The surface that this nanobody covers on 50S ribosomal protein L25, from Cyanophyceae, is a stretch of beta strands and their neighboring loops, where hydrophobic side chains lie among polar and charged ones. All structures and outcomes here come from computer prediction, not from measurement.

Target sequence: MSLSIECKKRPENVKGNALRREGLIPATLYGHNGTESMQLMVDQKETALMLREVTVDETVIDVNIPDLSWNGKAVVKEIQAHPWKRNLIHLSFCYVKPEA

Starting nanobody sequence: QLQLQESGPGLVKPSETLSLTCTVSGGSISLRGGSWGWIRQPPGKGLEWIGHIYGAEDTDYNPSLENRVTISVDTSKNQFSLKLSSVTAADTAVYYCARLRFSAKGGKLSLTIYRGQGTLVTVSS

The predicted pose of the binder on its target:
């Protein structure tokens, strides 16, 4: 059974600190369509639990984005956390393209 | 390979603004989740985080400095910068620009810091 996570579209003009105060963290997903990237947000607690099962660049997860009617597979590419507080700041996903 | 190079004045007078630029080569300042920041080491002391910017949209600054610090990115020049206003002698330090990269394996987070060689900034009248 693969890991999955639900993301929402990140609202425009909302600062990351405001999202984090509400228990959300900003995220970016790229590689699905050329140079495009999707600006997302994701629940902090769910993200922390998922990362306990993840190896960066290796573990394929299912990303579900209902707001954009988008589903796809991705790997976690980068994790951003505070160097001394260690709380999560931002997450990057890179799309995993199915074999043609 | 990724290389970071600090540039800017090595001497700043008290009350003025310390301004540094980091030029990135061997890689791109990606808006796709890069974390770019500044750290410093005062003489005889340990490293102190100044702040960082990620996703090109969000900054987070050390609370002790946040009223005086601005970090910005110019992706077209592949550069990011630090401005620290109202400096005093306490701001004398070696300043490093850096890329922060956390990785996860088996549920453990690890931090790797890719940093420049550092530039000494002295605050003196």
């Amino acid at each position: 059974m693969s890991l999955s996570i639900e993301c929402k579209k990140r609202p425009e003009n909302v600062k990351g600190n405001a999202l984090r105060r509400e228990g959300l963290i900003p995220a970016t997903l790229y590689g699905h369509n050329g140079t495009e990237s999707m600006q997302l947000m994701v629940d902090q607690k769910e993200t922390a639990l998922m990362l306990r099962e993840v190896t960066v660049d290796e573990t394929v997860i299912d990303v579900n984005i209902p707001d954009l009617s988008w589903n796809g597979k991705a790997v976690v590419k980068e994790i951003q956390a505070h160097p001394w507080k260690r709380n999560l700041i931002h997450l990057s996903f890179c799309y995993v393209k199915p074999e043609a | 390979q990724l290389q970071l190079q600090e540039s800017g004045p090595g001497l700043v007078k008290p009350s003025e603004t310390l301004s540094l630029t980091c030029t990135v080569s061997g890689g791109s300042i990606s808006l796709r989740g890069g974390s770019w920041g500044w750290i410093r080491q005062p003489p005889g002391k340990g490293l102190e985080w100044i702040g960082h910017i990620y996703g090109a949209e969000d900054t987070d600054y050390n609370p002790s400095l946040e009223n005086r610090v601005t970090i910005s990115v110019d992706t077209s020049k592949n550069q990011f910068s630090l401005k620290l206003s109202s400096v005093t002698a306490a701001d004398t330090a070696v300043y490093y620009c850096a890329r922060l990269r956390f990785s996860a394996k088996g549920g453990k987070l690890s931090l790797t810091i890719y940093r420049g060689q550092g530039t000494l900034v002295t605050v003196s009248s």

Numbering runs sequentially along each chain, not by an antibody scheme. At the start, the binder's third binding loop, CDR3, lays Phe102 against target Ile79, Gln80 and Ala81, while its Arg99 and Arg101 form salt bridges with target Glu78 and Asp57. In CDR2, Tyr54 rests on target Ile89 and His90, and in the binder's framework, Trp49 covers target Pro83 and Trp84. Each round changes the binder, starting from the best design so far, and is judged against that design.

Round 1. Does the variant with Ser30Asp, Phe102Tyr and Ser103Arg bind the target less well than the starting design?

Result: Yes, it is predicted to bind less well. Beforehand, CDR1's Ser30 has no steady contact, Phe102 lies along the target strand, and Ser103 grazes target Val56 and Ile79. The variant cannot be placed reliably on the target, so contacts do not reveal which change hurts. The starting design stays.

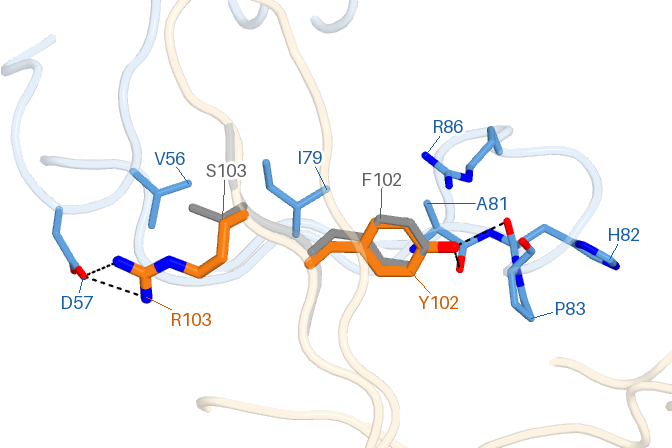
Phe102Tyr and Ser103Arg, with old side chains gray, new ones orange, and target residues including Val56, Ile79 and Ala81 blue. In every panel, a dashed line is a polar contact in that particular model; the text counts only contacts that most of the models share.

Round 2. Statement: Ser35His, Tyr54His and Ser103Ala would impair recognition of the target. True?

Result: Not true; predicted recognition stays about steady. In CDR1, His35 keeps serine's contact with target Gln80, reaches Glu78 and hydrogen-bonds to His90. Binder His54 also bonds to target His90 but lacks tyrosine's contact with Ile89, while binder Ala103 only brushes the surface. Gains and losses may cancel, and the changes are not kept.

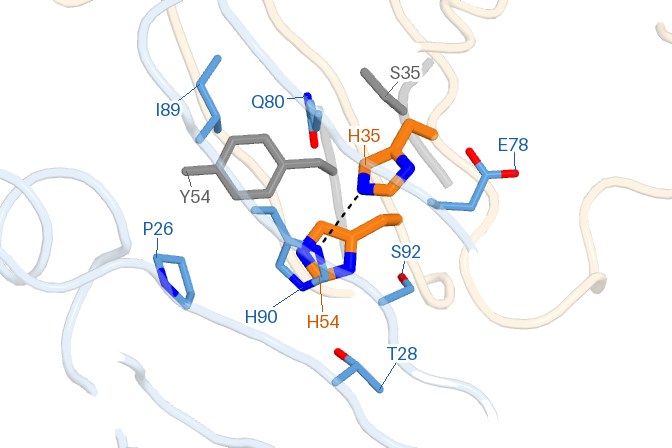
Tyr54His and Ser35His near target Glu78, Gln80, Ile89 and His90.

Round 3. Suppose Leu100Gln, Arg101Ile and Phe102Asp were introduced into CDR3. What would happen to binding?

Result: Little difference is predicted. The binder loses Arg101's salt bridge to target Asp57. However, Asp102 still lies along the strand and bonds to the backbone of target Ile79 and Ala81, and binder Gln100, unlike the leucine, also bonds to Ala81. These hydrogen bonds may offset the loss. Nothing carries forward.

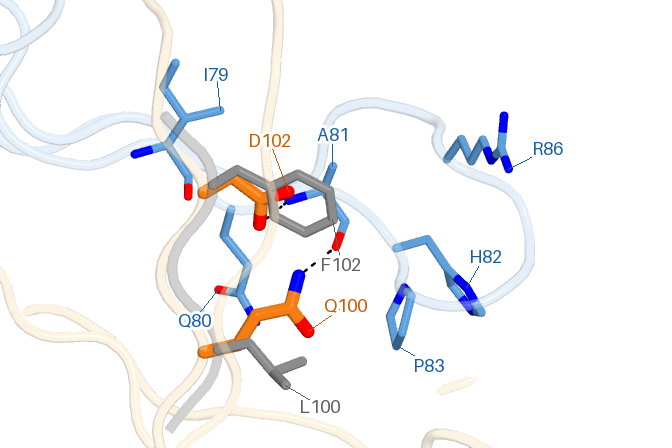
Phe102Asp and Leu100Gln beside target Ile79, Gln80 and Ala81.

Round 4. Is it true, as my colleague thinks, that the variant with Ala56Val, Leu100Phe and Ala104Leu binds more poorly than the best design so far?

Result: No, it is predicted to bind more strongly, and all three changes are kept. In CDR3, Leu104 retains alanine's backbone bond to target Val56 and now nestles against Leu51, Val54 and Ile79, a hydrophobic patch suited to a larger aliphatic side chain. Binder Phe100 gains contact with target Pro83. In CDR2, Val56 makes no steady contact, and His52 leaves target Ile89. Added hydrophobic burial is the likely benefit, though no change is isolated.

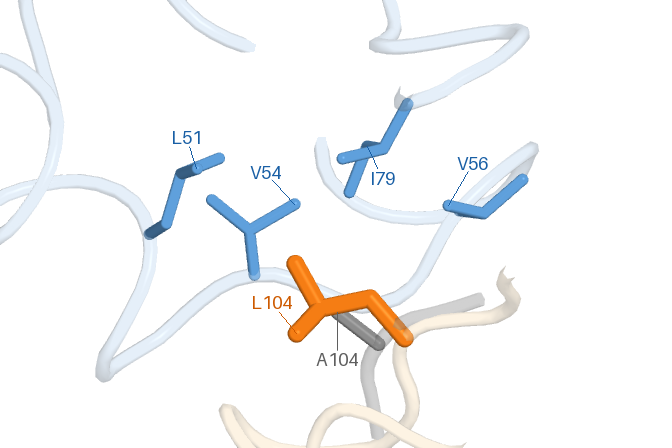
Ala104Leu with target Leu51, Val54, Val56 and Ile79.

Round 5. Does the variant with Gly33Leu, His52Leu and Leu111Trp bind less well than the best design so far?

Result: No, it is predicted to bind about as well. Binder position 33 trades a backbone bond to target Gln80 for packing against Glu78. Binder Leu52 and Trp111 stay on target Pro83 and add His82 and Arg86, respectively. Meanwhile, binder Arg32, Trp49 and Leu109 lose packing, perhaps canceling the gains. These changes are dropped.

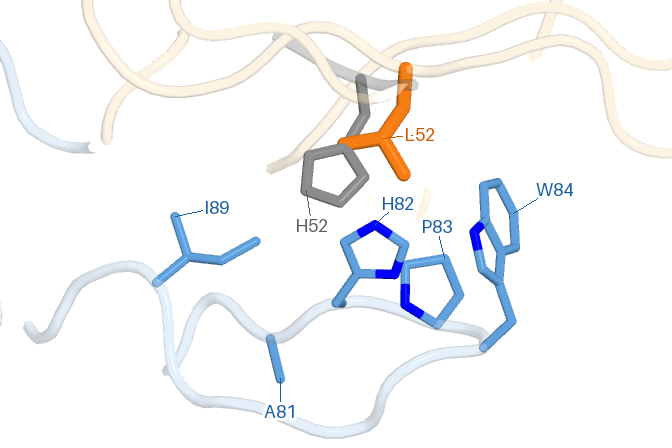
His52Leu near target His82, Pro83 and Trp84.

Round 6. Statement: Arg32Leu would impair recognition of the target. True?

Result: Not true; recognition is predicted to improve, and Leu32 is kept. This CDR1 position gives up its contact with target Tyr30 and finds no new partner. The gains appear elsewhere: framework Ile39 and Leu47 meet target Trp84, and binder Asp60 forms a salt bridge with target Arg20. Removing the arginine may let the nanobody settle differently.

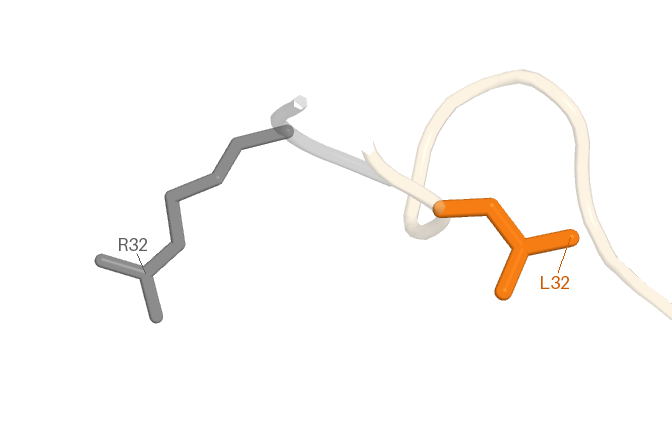
Arg32Leu, with the old binder laid onto the new pose and no target residue near enough to draw.

Round 7. Suppose Ser103Pro were introduced into the binder. What would happen to its binding?

Result: It is expected to weaken, so serine stays. Serine only grazes target Val56, and proline has no steady contact. Binder Arg101 gains a salt bridge to target Glu78 and binder Phe102 reaches target Pro83, but binder Gly34 loses its backbone bond to Glu78. Proline may constrain CDR3 awkwardly in this particular design; the contacts alone do not settle it.

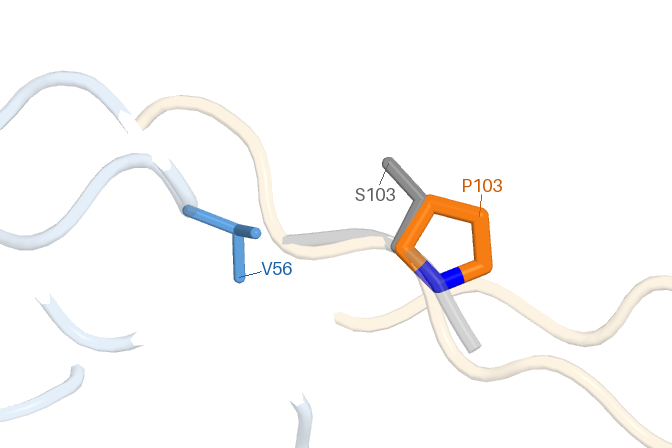
Ser103Pro beside target Val56.

Round 8. My colleague thinks the Ser30Asn variant binds more poorly than the best design so far. What is your opinion?

Result: The prediction agrees with your colleague, and Ser30 stays. Neither side chain holds a target contact, so the effect appears indirect. Binder Leu47 leaves target Trp84, and binder Asp60 loses its salt bridge to target Arg20. New packing by CDR3 against target Arg86 and Thr55 apparently does not compensate.

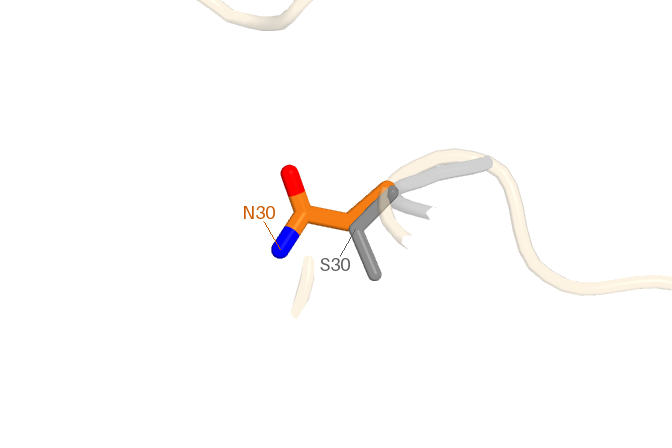
Ser30Asn, with the old binder overlaid on the new pose and no target residue within drawing range.

Round 9. Does the variant with Gly33Lys, Glu57Arg and Ser103Pro bind less well than the best design so far?

Result: No, it is predicted to bind better, and all three changes carry forward. Where glycine only brushed target Glu78, binder Lys33 forms a salt bridge with target Asp57, despite the like charge of target Lys77 nearby. Binder Arg57 and Pro103 have no steady contacts, while Phe102 extends onto target His82 and Pro83. The salt bridge is a plausible but unproven cause. Notice that a proline that is unfavorable alone can belong to a favorable combination.

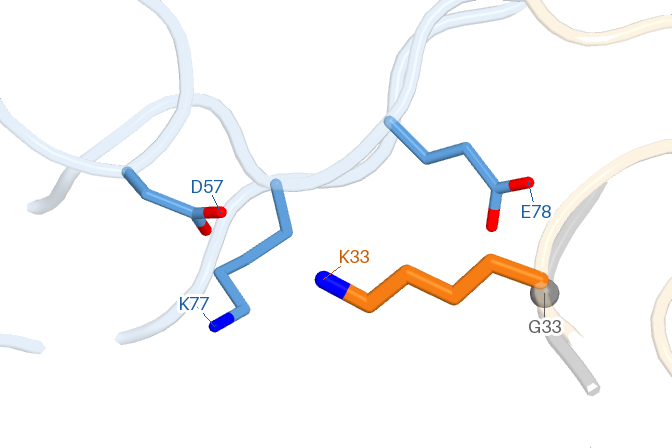
Gly33Lys with target Asp57, Lys77 and Glu78.

Round 10. Statement: Lys33Val, Lys105Ile and Leu109Tyr would impair recognition of the target. True?

Result: True, predicted recognition is severely impaired, and the changes are discarded. Valine cannot reproduce Lys33's salt bridge, and tyrosine may fit poorly where CDR3's Leu109 meets target Ile79. Binder Lys105 has only glancing contacts to lose. With no dependable model of the complex, these explanations remain guesses.

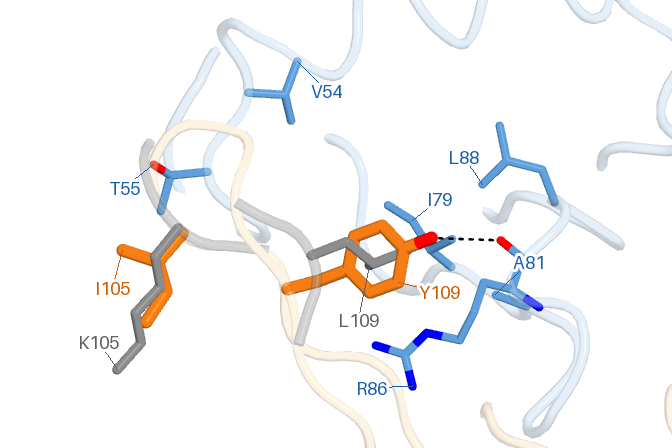
Leu109Tyr and Lys105Ile near target Val54, Thr55, Ile79 and Arg86.

Round 11. Suppose Lys33Val, Lys105Ile and Lys108Asp were introduced. What would happen to binding?

Result: It is predicted to weaken greatly, so all three lysines stay. Binder Val33 touches target Glu78 instead of pairing with Asp57. In CDR3, Ile105 skims target Val54 and Thr55 as lysine does, and position 108 has no steady contact either way. The lost salt bridge is the clearest suspect, although the overall shift toward negative charge may also matter.

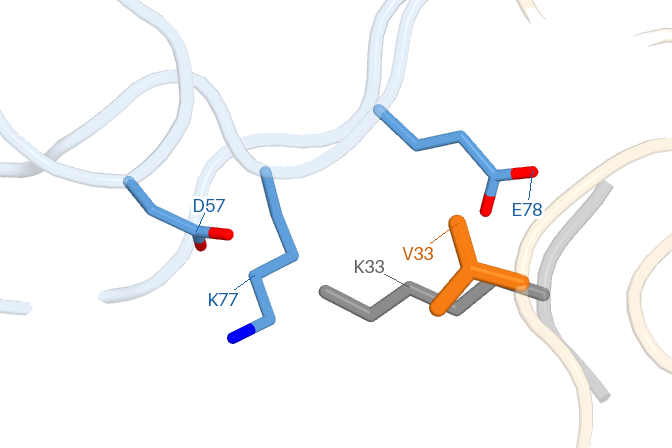
Lys33Val with target Asp57, Lys77 and Glu78.

Round 12. Is my colleague correct that the variant with Gly34Asp, Tyr54Asn and Leu109Thr binds more poorly than the best design so far?

Result: Yes, predicted binding is far poorer, and nothing is kept. Beforehand, binder Gly34 bonds through its backbone to target Glu78, Tyr54 rests on target Gln80 and His90, and Leu109 meets target Ile79. Aspartate might repel Glu78, and the smaller polar replacements might sacrifice packing, but no reliable pose is available to check this.

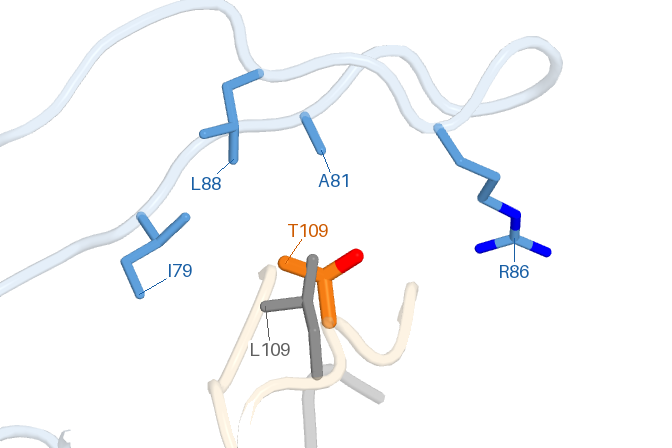
Leu109Thr near target Ile79, Ala81, Arg86 and Leu88.

Round 13. Does the variant with Ser35Arg, Phe102Asn and Leu109Gly bind less well than the best design so far?

Result: Yes, much less well in the prediction, so it is set aside. Bulky arginine replaces a serine that hydrogen-bonds to target Gln80, and the other changes remove hydrophobic side chains from target Ile79. Crowding or lost burial could be responsible, but the variant's placement is too uncertain to tell.

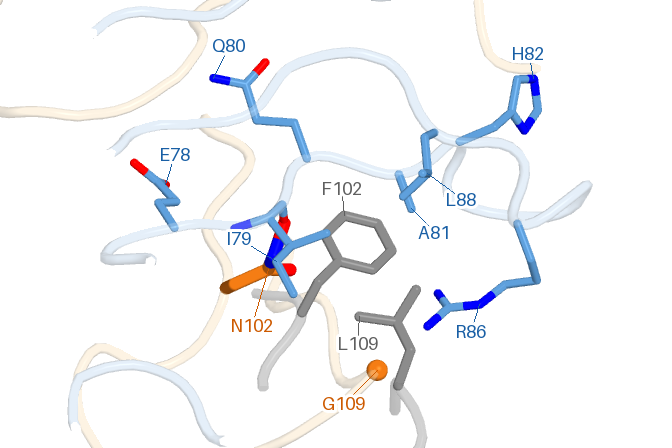
Phe102Asn and Leu109Gly near target Ile79, Gln80, Ala81 and Arg86.

Round 14. Statement: Lys33Arg, Tyr54Ser and Phe102Leu would impair recognition of the target. True?

Result: True, computed recognition falls sharply, and the changes are rejected. Arginine keeps the charge that pairs with target Asp57, and leucine remains hydrophobic, yet no trustworthy pose emerges. Losing the aromatic rings that cover target His90 and the stretch from Ile79 to Pro83 may be costly, though the blame cannot be divided.

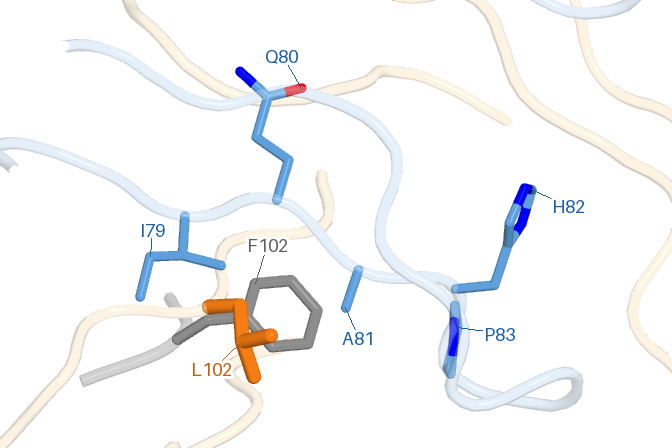
Phe102Leu beside target Ile79 through Pro83.

Round 15. Suppose Lys105Ile alone were introduced. What would happen to binding?

Result: Hardly any difference is predicted, and lysine stays. Either side chain merely skims target Val54 and Thr55, so this CDR3 position seems to need no charge. That points toward the other changes in rounds 10 and 11, which share Lys33Val, as the source of those large losses.

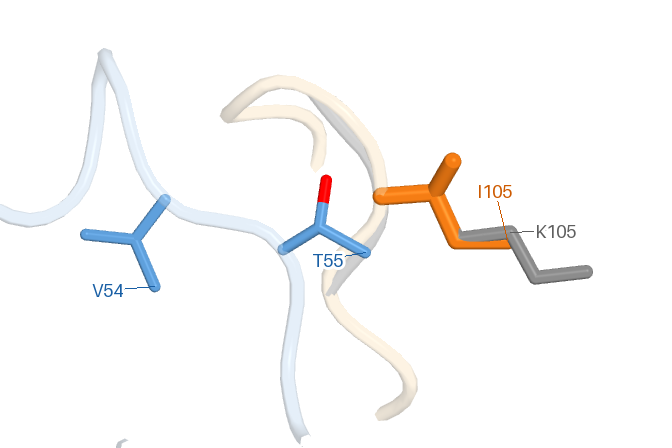
Lys105Ile beside target Val54 and Thr55.

Round 16. My colleague expects the Gly106Leu variant to bind more poorly than the best design so far. Do you agree?

Result: No, modelled binding is comparable. In CDR3, Leu106 keeps glycine's backbone hydrogen bond to target Thr55 and adds one to the backbone of Val54. This position works through its main chain, which may explain why the side chain matters little. Gly106 stays.

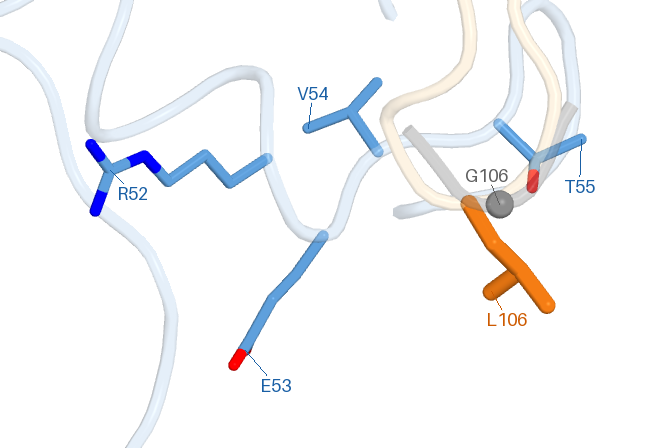
Gly106Leu near target Arg52, Glu53, Val54 and Thr55.

Round 17. Does the variant with Ser30Asn, Lys33Phe and Gly106Arg bind less well than the best design so far?

Result: Yes, it is predicted to bind far less well and is not kept. Binder Phe33 lies against target Tyr30 in place of the salt bridge to Asp57, and the nanobody shifts. New contacts form at target Gln80 and Ile89, but binder Ser35, Leu47 and Trp49 lose their holds on target Gln80, Trp84 and Ile89, respectively. Binder Arg106 bonds just as Leu106 does, so suspicion falls more on Lys33Phe and on Ser30Asn, which still has no steady contact but is unfavorable alone.

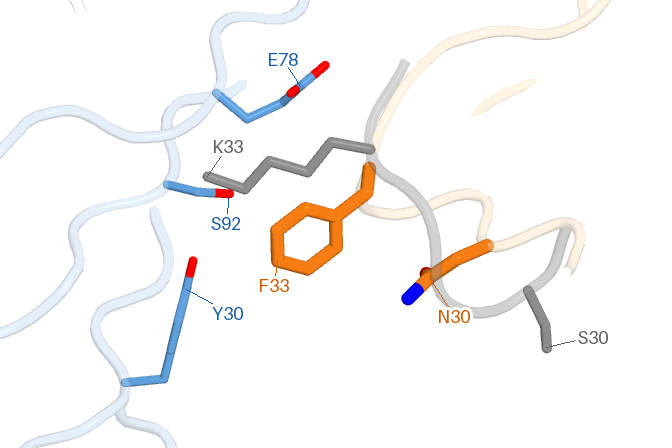
Lys33Phe and Ser30Asn with target Tyr30, Glu78 and Ser92, the old binder laid onto the new pose.

Round 18. Statement: Phe102Asn alone would impair recognition of the target. True?

Result: True, predicted recognition is greatly impaired, and Phe102 stays. Its ring spans target Ile79 through Pro83, whereas asparagine only touches Ala81 and bonds to its backbone. Binder Ser35 also loses its bond to target Gln80, and framework Pro63 and Glu66 lose packing against target Asn17. Broad coverage here seems important. The aspartate tolerated in round 3 still covers target Ile79 through Ala81, and it comes with other changes in an earlier design.

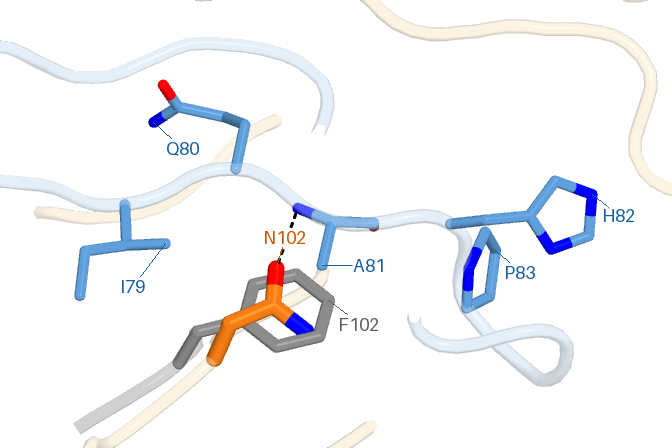
Phe102Asn beside target Ile79 through Pro83.

The best design overall comes from round 9 and carries Arg32Leu, Gly33Lys, Ala56Val, Glu57Arg, Leu100Phe, Ser103Pro and Ala104Leu. It is predicted to bind far better than the start, with moderate confidence in the modelled interface.

Final sequence: QLQLQESGPGLVKPSETLSLTCTVSGGSISLLKGSWGWIRQPPGKGLEWIGHIYGVRDTDYNPSLENRVTISVDTSKNQFSLKLSSVTAADTAVYYCARFRFPLKGGKLSLTIYRGQGTLVTVSS

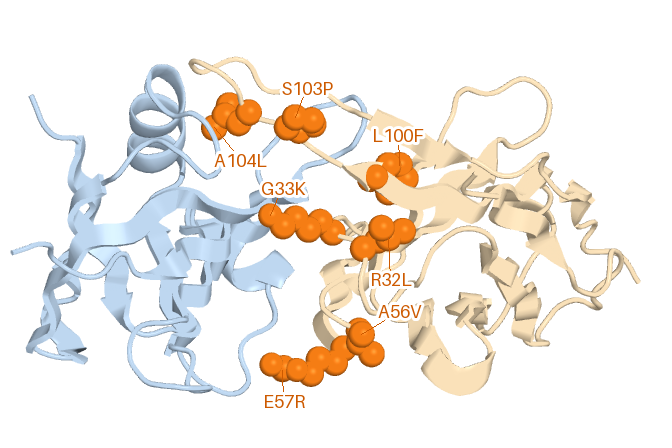
The whole final complex, with the target pale blue, the binder pale orange and side chains that differ from the start as orange spheres.

Against this target, the predictions favor a CDR3 that supplies large hydrophobic side chains. The firmest case is Phe102, across target Ile79 to Pro83. Combined changes also support Leu104 in the patch formed by target Leu51, Val54, Val56 and Ile79, Phe100 on target Pro83, and Leu109 on target Ile79. The loop's backbone adds hydrogen bonds along target Val54 to Val56.

Around that core, the favored design pairs binder Lys33 with target Asp57 and binder Asp60 with target Arg20. It keeps small residues at binder positions 34 and 35 for bonding to target Glu78 and Gln80, a ring at position 54 against target His90, and hydrophobic framework residues Ile39, Leu47 and Trp49 around target Trp84. Leucine is preferred to arginine at binder position 32, apparently for indirect reasons.

The predictions argue against Phe102Asn and Ser30Asn, and against combinations that replace Lys33 or Leu109 or put a small polar residue at binder position 54. Hydrophobic replacements at binder positions 105 and 106 are tolerated but bring no predicted gain.